An arginine sits toward the end of a helix on our target, offering a long, positively charged side chain to anything that approaches. Around it lie an aspartate on the same helix, a glycine in the loop beyond, and a proline on a neighbouring strand. The protein is ThiS, a small thiamine biosynthesis protein from Actinomycetes, and our binder is an antibody Fv.

The target sequence: MTTPTITVTLHGETTTLPACTVADIVARVTGTDNPQGVAIAVNNHVVVRSTWDQPLADGDTIEVLTAVQGG

The starting design: VH: QVQLQESGGDLVKPGGSLRLSCAASGFKFIFFDMNWVRQAPGKGLEWLSSIRVDGGSTNYADSVKGRFTISRDNAKNSLYLQMNSLRAEDTAVYYCARLRVPTRRRSMLDYWGQGTLVTVSS VL: QSALTQPPSASGSPGQSVTISCTGTSSNIGGGYYVSWYQQHPGKAPKLMIYEDSKRASGVPDRFSGSKSGNTASLTVSGLQAEDEADYFCSSAASPGVIVFGGGTKLTVL

Computed backbone of the complex, before any changes:
Amino acid sequence: MTTPTITVTLHGETTTLPACTVADIVARVTGTDNPQGVAIAVNNHVVVRSTWDQPLADGDTIEVLTAVQGG
Amino acid sequence: QVQLQESGGDLVKPGGSLRLSCAASGFKFIFFDMNWVRQAPGKGLEWLSSIRVDGGSTNYADSVKGRFTISRDNAKNSLYLQMNSLRAEDTAVYYCARLRVPTRRRSMLDYWGQGTLVTVSS
Amino acid sequence: QSALTQPPSASGSPGQSVTISCTGTSSNIGGGYYVSWYQQHPGKAPKLMIYEDSKRASGVPDRFSGSKSGNTASLTVSGLQAEDEADYFCSSAASPGVIVFGGGTKLTVL
Repeated sequence: MTTPTITVTLHGETTTLPACTVADIVARVTGTDNPQGVAIAVNNHVVVRSTWDQPLADGDTIEVLTAVQGG
Repeated sequence: QVQLQESGGDLVKPGGSLRLSCAASGFKFIFFDMNWVRQAPGKGLEWLSSIRVDGGSTNYADSVKGRFTISRDNAKNSLYLQMNSLRAEDTAVYYCARLRVPTRRRSMLDYWGQGTLVTVSS
Repeated sequence: QSALTQPPSASGSPGQSVTISCTGTSSNIGGGYYVSWYQQHPGKAPKLMIYEDSKRASGVPDRFSGSKSGNTASLTVSGLQAEDEADYFCSSAASPGVIVFGGGTKLTVL
């Protein structure tokens, strides 16, 4: 049985990935399993860190936002 | 700890073939795009190829297009470079490197292996 | 010919500062593509020092700094130390999934 894939939009770019969670996207973008100062939006809704184990679905749109911005 | 280890470098004659491998550990390999970069003796770095996590989206430098093929086996946490029709100018240390892509237009090879030497000589 | 232009060498005395330039075109650095800098000691693999123009990689001392203006990125090494003697390479994306490197700068600490 092979790992199924999903297709998502990550920062405006269509990306095909193995089926994954929000946490996996965060690791891919930040390079670490435990980044500081990031916020995640899925389908234009912020997802809190305690829910990052939720699966992503085909067609989801994801943004990883770093808090290094002021204000 | 992230580790990348290349192997398969050898002495080959012009026109020959060689397959390089890169074993990855310490991270979830399946979620990272991977790259090959080479460095001829005494020269600079030359990016050669990239492969996305899905295994189907690849890019090649013009210098190797049609001769080199990048591939990955996510079950084995391994990256490969099949090199065909080798030439003297392909003599170099070959590095595998992990790509981090935080946003569009970004490029950052955050971890590199130690390299494997390929020598193409009569 | 490297897609990004760096001086082939740079030098400074211990404790001084040196700046290494990296000039590209509108199709890479000037087109909004982010710059990274790599340090390479002889016989070793390159090591990421600066990414996203100005961010230091983990464990990199704050005497290394990066900046970018127009088509030109700069790496500044302040408080030069003997271990800073190495080759330095800049890089940029040139299109999605494609990376270009500068030709490298050999930094000598006198």

We call the heavy chain HC and the light chain LC, numbering each sequentially. All structures and changes in binding here are computed predictions, and none has been measured.

That arginine is target Arg28. At the start it forms a salt bridge with HC Asp33, touches HC Phe32 and hydrogen-bonds to the backbone of HC Phe31. Elsewhere, HC Lys28 pairs with target Asp24, and CDR-H3 reaches target His11 and the stretch from Val29 to Gly31. This design is our initial running best, and each candidate makes one edit to whichever design holds that place.

We begin in CDR-H2 with HC Val53 to Tyr. Predicted affinity is far lower. The valine rests against target Leu17 and Pro18, a small hydrophobic side chain on a hydrophobic patch. With tyrosine, the complex cannot be modelled with confidence, so we have no new contacts to inspect. A plausible reading is that the ring needs more room than this spot offers.

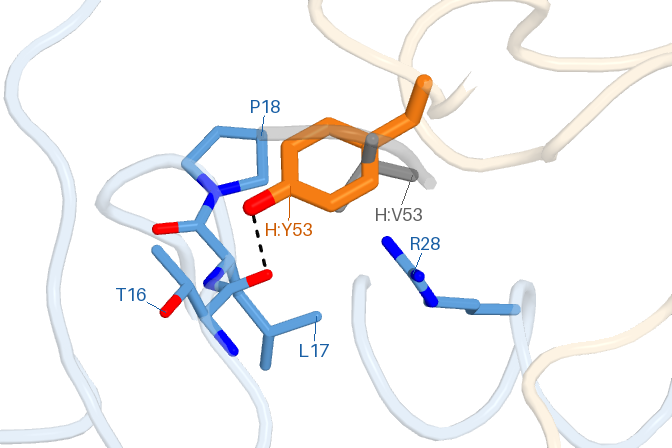
HC Val53 to Tyr beside target Thr16, Leu17, Pro18 and Arg28, with the old side chain gray, the new one orange and target residues blue. Each close-up shows one of several predicted models, with close polar atoms joined by dashes; the discussion ignores those that don't recur across predictions.

Next comes HC Asp33 to Arg, in CDR-H1. This candidate is predicted to bind much more weakly, and it yields no dependable pose. The aspartate supplies the negative partner for target Arg28. Reversing its charge removes that salt bridge and would presumably bring two positive groups face to face.

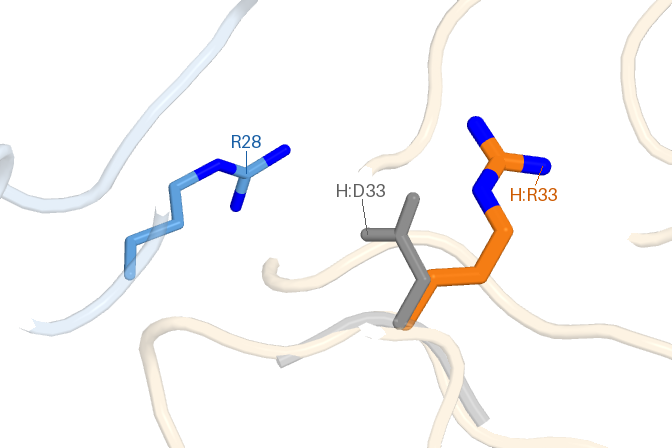
HC Asp33 to Arg, shown with target Arg28.

In the same loop, we take HC Ile30 to Tyr. Again predicted affinity is far lower. Isoleucine lies against the ring of target Pro18, whereas the tyrosine version has no reliable placement on the target. Aromatic rings often stack well on proline, but here the compact aliphatic shape seems to fit better.

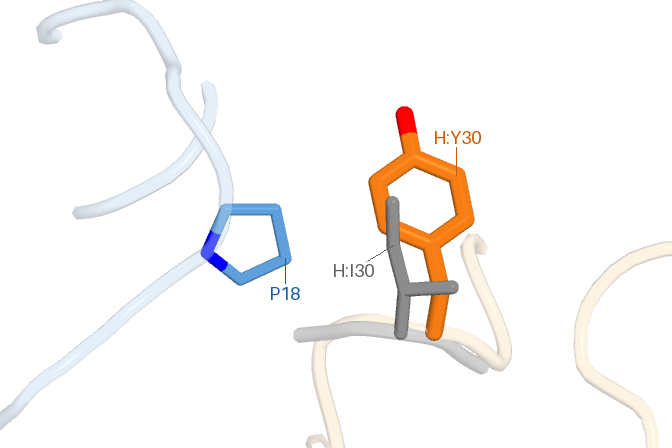
HC Ile30 to Tyr, shown with target Pro18.

Now consider HC Asp33 to Asn. The candidate is predicted to bind far more weakly, with the binding geometry left uncertain. Asparagine is nearly the size of aspartate and can still form hydrogen bonds, but it cannot make the salt bridge to target Arg28. Together with the arginine result, this suggests that the negative charge itself matters. The starting design remains the running best.

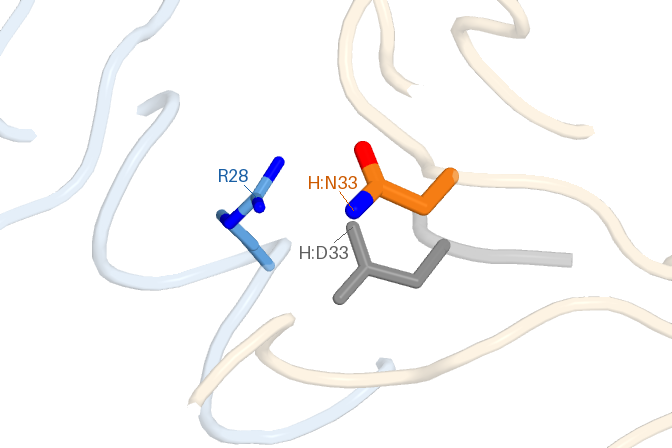
HC Asp33 to Asn, shown with target Arg28.

We move to CDR-H3 for HC Pro102 to Thr. Predicted affinity is higher, and this becomes the running best. Proline makes a backbone hydrogen bond to target His11; threonine loses it and only grazes target His11 and Val29. Those contacts do not explain the gain. Since proline restricts the backbone, replacing it may let the loop settle more comfortably.

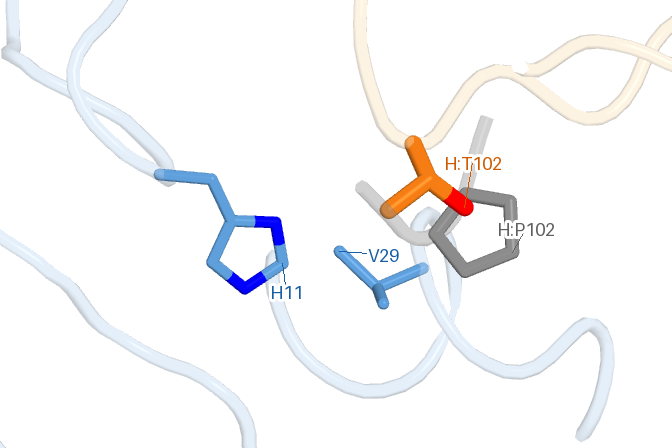
HC Pro102 to Thr, with target His11 and Val29.

At that same position we try HC Thr102 to Trp. The design is predicted to bind much more weakly, so threonine stays. Tryptophan does press against target His11 and Val29, which threonine hardly reaches, but HC Arg104 loses its packing on target Glu13. The large ring probably makes its contacts at the cost of displacing the rest of the loop.

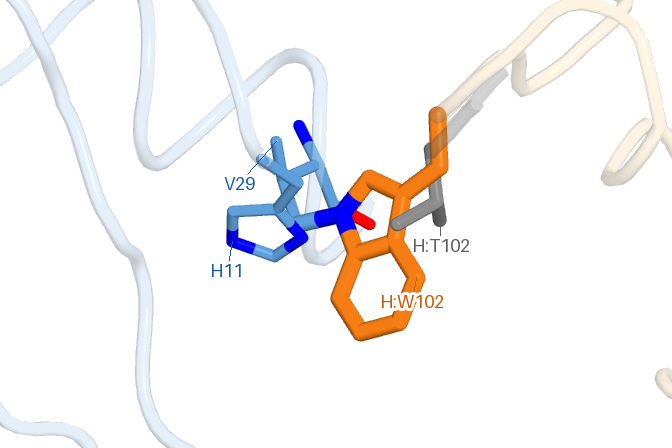
HC Thr102 to Trp, with target His11 and Val29.

Back in CDR-H1, the edit is HC Phe31 to Tyr. This candidate is predicted to bind more tightly, and we carry it forward. Like phenylalanine, tyrosine lies against target Pro18, Cys20 and Asp24 and keeps the backbone hydrogen bond to target Arg28. Its hydroxyl adds hydrogen bonds to target Asp24 and the backbone of target Ala19. Further away, HC Asp54 now touches target Thr16, and HC Arg98 packs against target Gly31. The likely benefit is a polar tip that finds partners while the ring keeps its seat.

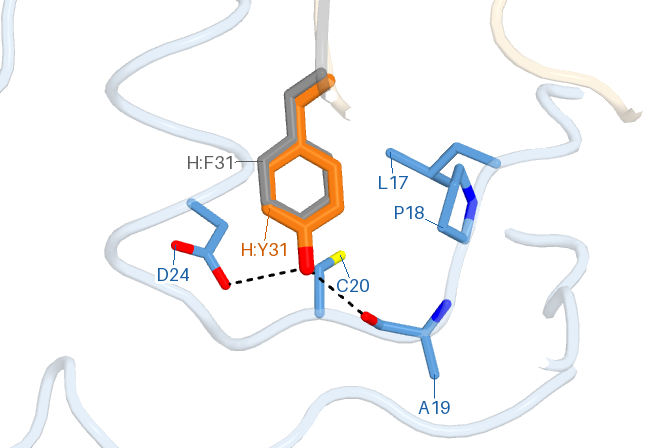
HC Phe31 to Tyr among target Leu17, Pro18, Ala19, Cys20 and Asp24.

Our next candidate takes HC Thr102 to Ile. Predicted affinity is higher, so isoleucine joins HC Tyr31 in the running best. Threonine's glancing contacts give way to proper packing against target Val29, and the backbone hydrogen bond to target His11 returns. Both residues branch at the beta carbon, but isoleucine is a little larger and wholly nonpolar. It appears big enough to reach the valine without the crowding we suspect for tryptophan.

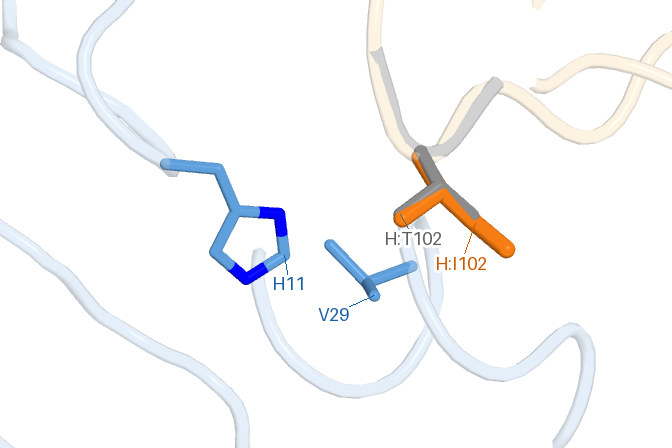
HC Thr102 to Ile, with target His11 and Val29.

At the base of CDR-H3, we change HC Arg98 to Met. Here predicted affinity is much lower, and no trustworthy pose emerges. The arginine rests against target Gly31 and hydrogen-bonds to its backbone. Methionine is also long and flexible, but its side chain has no hydrogen-bond donor. Backbone carbonyls just past the end of a helix are natural partners for arginine, which may be why length alone does not suffice.

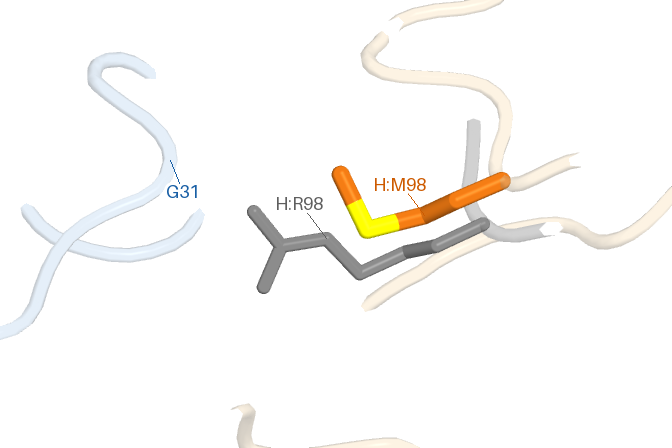
HC Arg98 to Met, shown with target Gly31.

Further along the loop comes HC Arg104 to Lys. Predicted affinity is essentially unchanged, and we keep the arginine. It meets target Glu13 through a backbone hydrogen bond, packing and a salt bridge. Lysine preserves the hydrogen bond and the packing but, despite its charge, drops the salt bridge. That particular charge pair seems to contribute little.

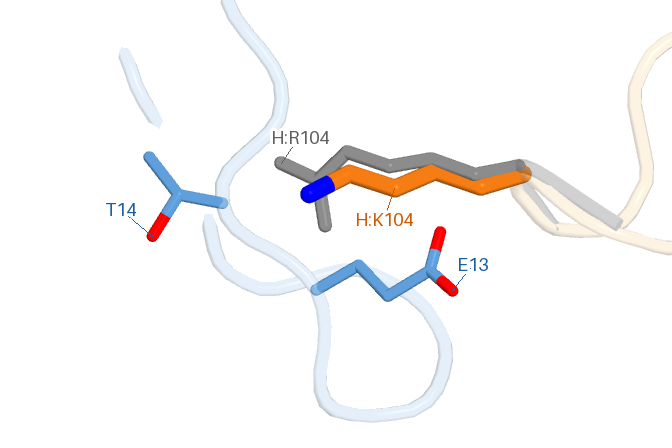
HC Arg104 to Lys, near target Glu13 and Thr14.

We turn to HC Tyr31 to Leu. This one is predicted to bind more weakly, so tyrosine stays. Leucine retains the backbone hydrogen bond to target Arg28 and still touches target Asp24, but it gives up target Pro18 and Cys20, along with the hydroxyl's hydrogen bonds. The salt bridge between HC Asp33 and target Arg28 also disappears. We can infer that the ring both covers this surface and helps position the loop around it.

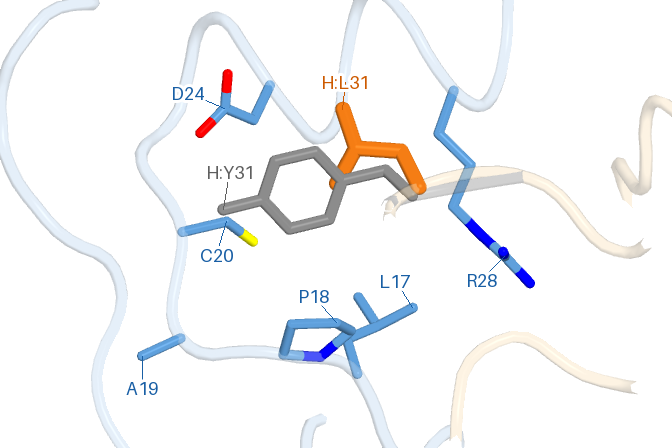
HC Tyr31 to Leu among target Leu17, Pro18, Ala19, Cys20, Asp24 and Arg28.

On the light chain, in CDR-L2, we make LC Lys55 to Leu. The candidate is predicted to bind about as tightly as the running best, and the edit is left behind. Lysine has no persistent contact with the target, while leucine just brushes target Gln69 and Gly70. So light a touch on a glycine-rich tail probably buries too little surface to matter.

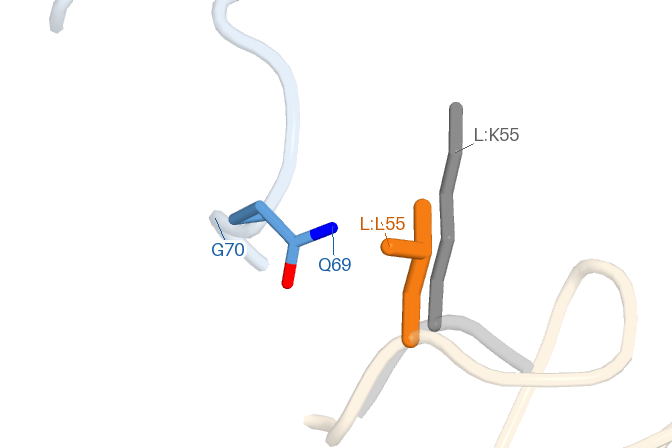
LC Lys55 to Leu, near target Gln69 and Gly70.

Then we have HC Phe32 to Tyr, in CDR-H1. Predicted affinity is far lower. Phenylalanine nestles against target Arg28 and Gly31. Tyrosine stays on the arginine and adds a hydrogen bond to the backbone of target Ala27, yet both it and HC Arg98 lose their packing on target Gly31. Making room for the hydroxyl may shift the ring and its neighbour away from the glycine. Notice that the same substitution is favourable one position earlier, where the existing packing survives.

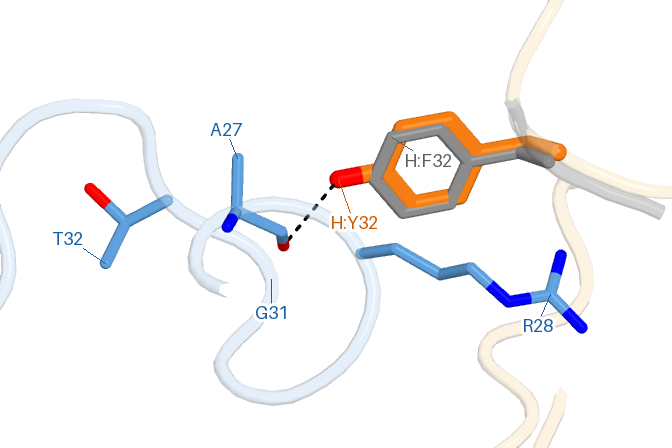
HC Phe32 to Tyr, with target Ala27, Arg28, Gly31 and Thr32.

Take now HC Arg104 to Gly. Predicted affinity stays about level, and the running best is unchanged. Removing the side chain removes both the packing and the salt bridge with target Glu13, leaving only the backbone hydrogen bond. Arginine, lysine and glycine all share that bond and fare alike, so whatever this position contributes probably comes through its main chain.

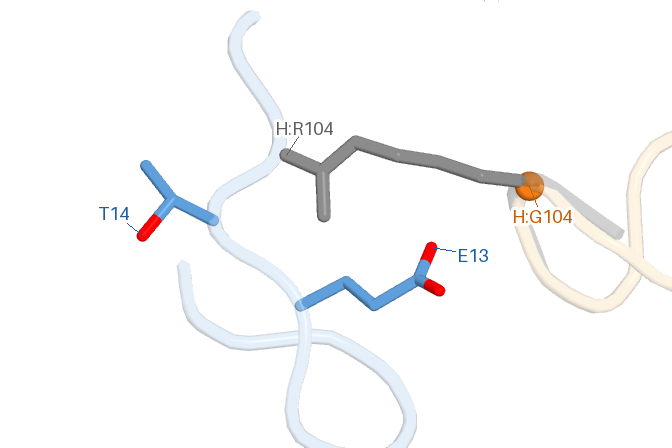
HC Arg104 to Gly, near target Glu13 and Thr14.

In the light-chain framework, the edit is LC Tyr51 to Leu. We see no appreciable change in predicted affinity, and tyrosine is retained. Neither residue holds a lasting contact with the target, so trading the ring for an aliphatic group apparently costs the interface nothing.

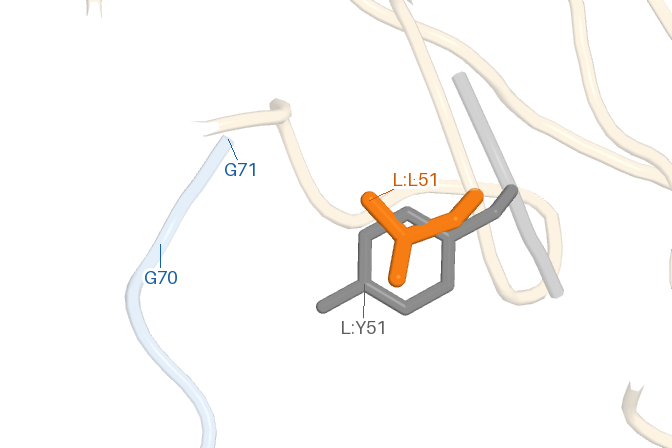
LC Tyr51 to Leu, with target Gly70 and Gly71.

Another candidate takes LC Tyr51 to Phe. It is predicted to bind much as the running best does, and is not carried forward. This time the ring stays and only the hydroxyl goes, with no stable target contact before or after. Both substitutions fit a position that lies outside the working interface.

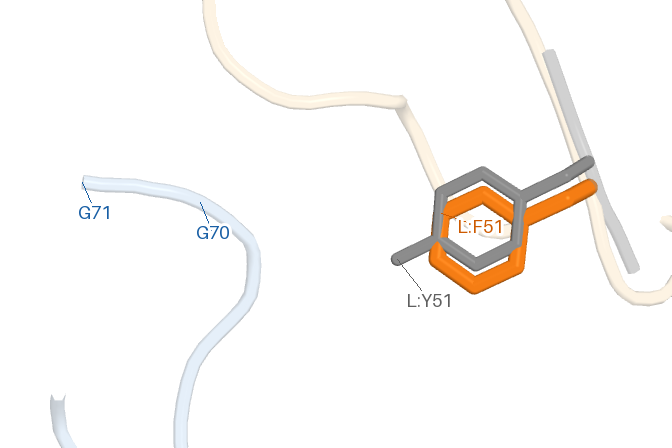
LC Tyr51 to Phe, with target Gly70 and Gly71.

In CDR-H3, we change HC Thr103 to Arg. The design is predicted to bind more weakly, so threonine stays. Threonine sits against target His11 and Glu13. Arginine keeps the histidine contact, leaves Glu13 and forms a salt bridge with target Glu63. Meanwhile HC Arg100 and HC Ile102 lose their packing on target Val29, and HC Arg98 loses its packing on target Gly31. Reaching for the new partner seems to draw the loop away from the helix end.

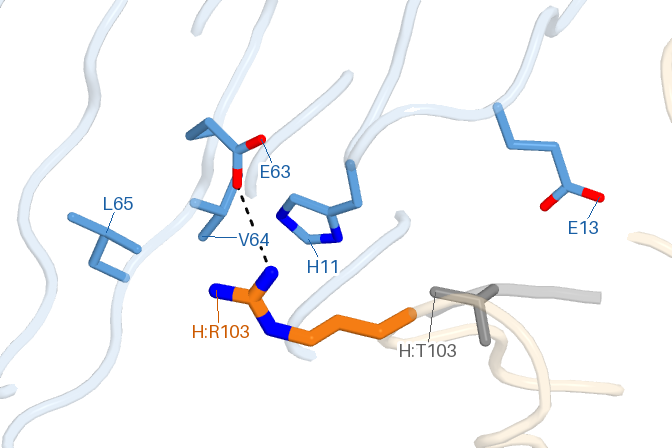
HC Thr103 to Arg, with target His11, Glu13, Glu63, Val64 and Leu65.

The best design overall therefore carries HC Phe31 to Tyr and HC Pro102 to Ile, the latter reached by way of threonine. Its predicted affinity is far higher than that of the starting design, and its interface is modelled with confidence.

The final design: VH: QVQLQESGGDLVKPGGSLRLSCAASGFKFIYFDMNWVRQAPGKGLEWLSSIRVDGGSTNYADSVKGRFTISRDNAKNSLYLQMNSLRAEDTAVYYCARLRVITRRRSMLDYWGQGTLVTVSS VL: QSALTQPPSASGSPGQSVTISCTGTSSNIGGGYYVSWYQQHPGKAPKLMIYEDSKRASGVPDRFSGSKSGNTASLTVSGLQAEDEADYFCSSAASPGVIVFGGGTKLTVL

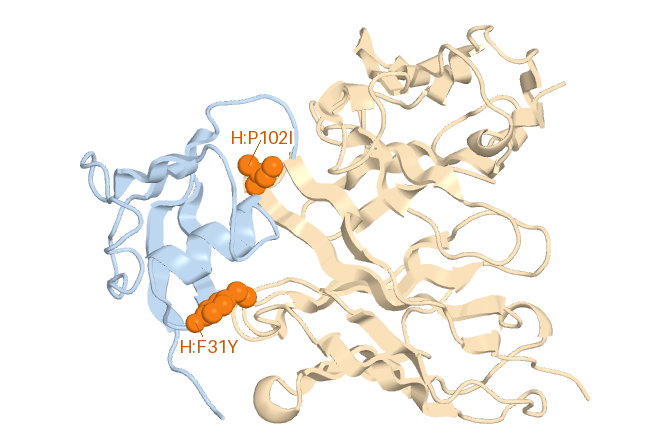
The whole final complex, with the target pale blue, the binder pale orange and the side chains that differ from the start as orange spheres.

So what does this target want from a binder? The predictions favour a heavy-chain interface built around target Arg28 and the end of its helix. They call for a negative charge at HC 33, a phenylalanine ring without a hydroxyl at HC 32, and arginine at HC 98 to hydrogen-bond to the backbone of target Gly31. At HC 31 they favour tyrosine, whose ring covers target Pro18 and Cys20 while its hydroxyl reaches target Ala19 and Asp24. Compact aliphatic side chains suit HC 30 and HC 53 beside the proline, a medium-sized branched hydrophobe suits HC 102 against target Val29, and threonine is preferred to arginine at HC 103. HC Lys28 and HC Arg100 also engage the target, though neither is varied here.

The side chains at HC 104, LC 51 and LC 55 make little predicted difference among those tried. What the predictions discourage is neutralizing or reversing the charge at HC 33, removing the polar head at HC 98 or the ring at HC 31, and placing the bulky aromatics we tried at HC 30, 53 or 102. They also warn against gaining a hydrogen bond or salt bridge at the expense of packing on target Val29 and Gly31.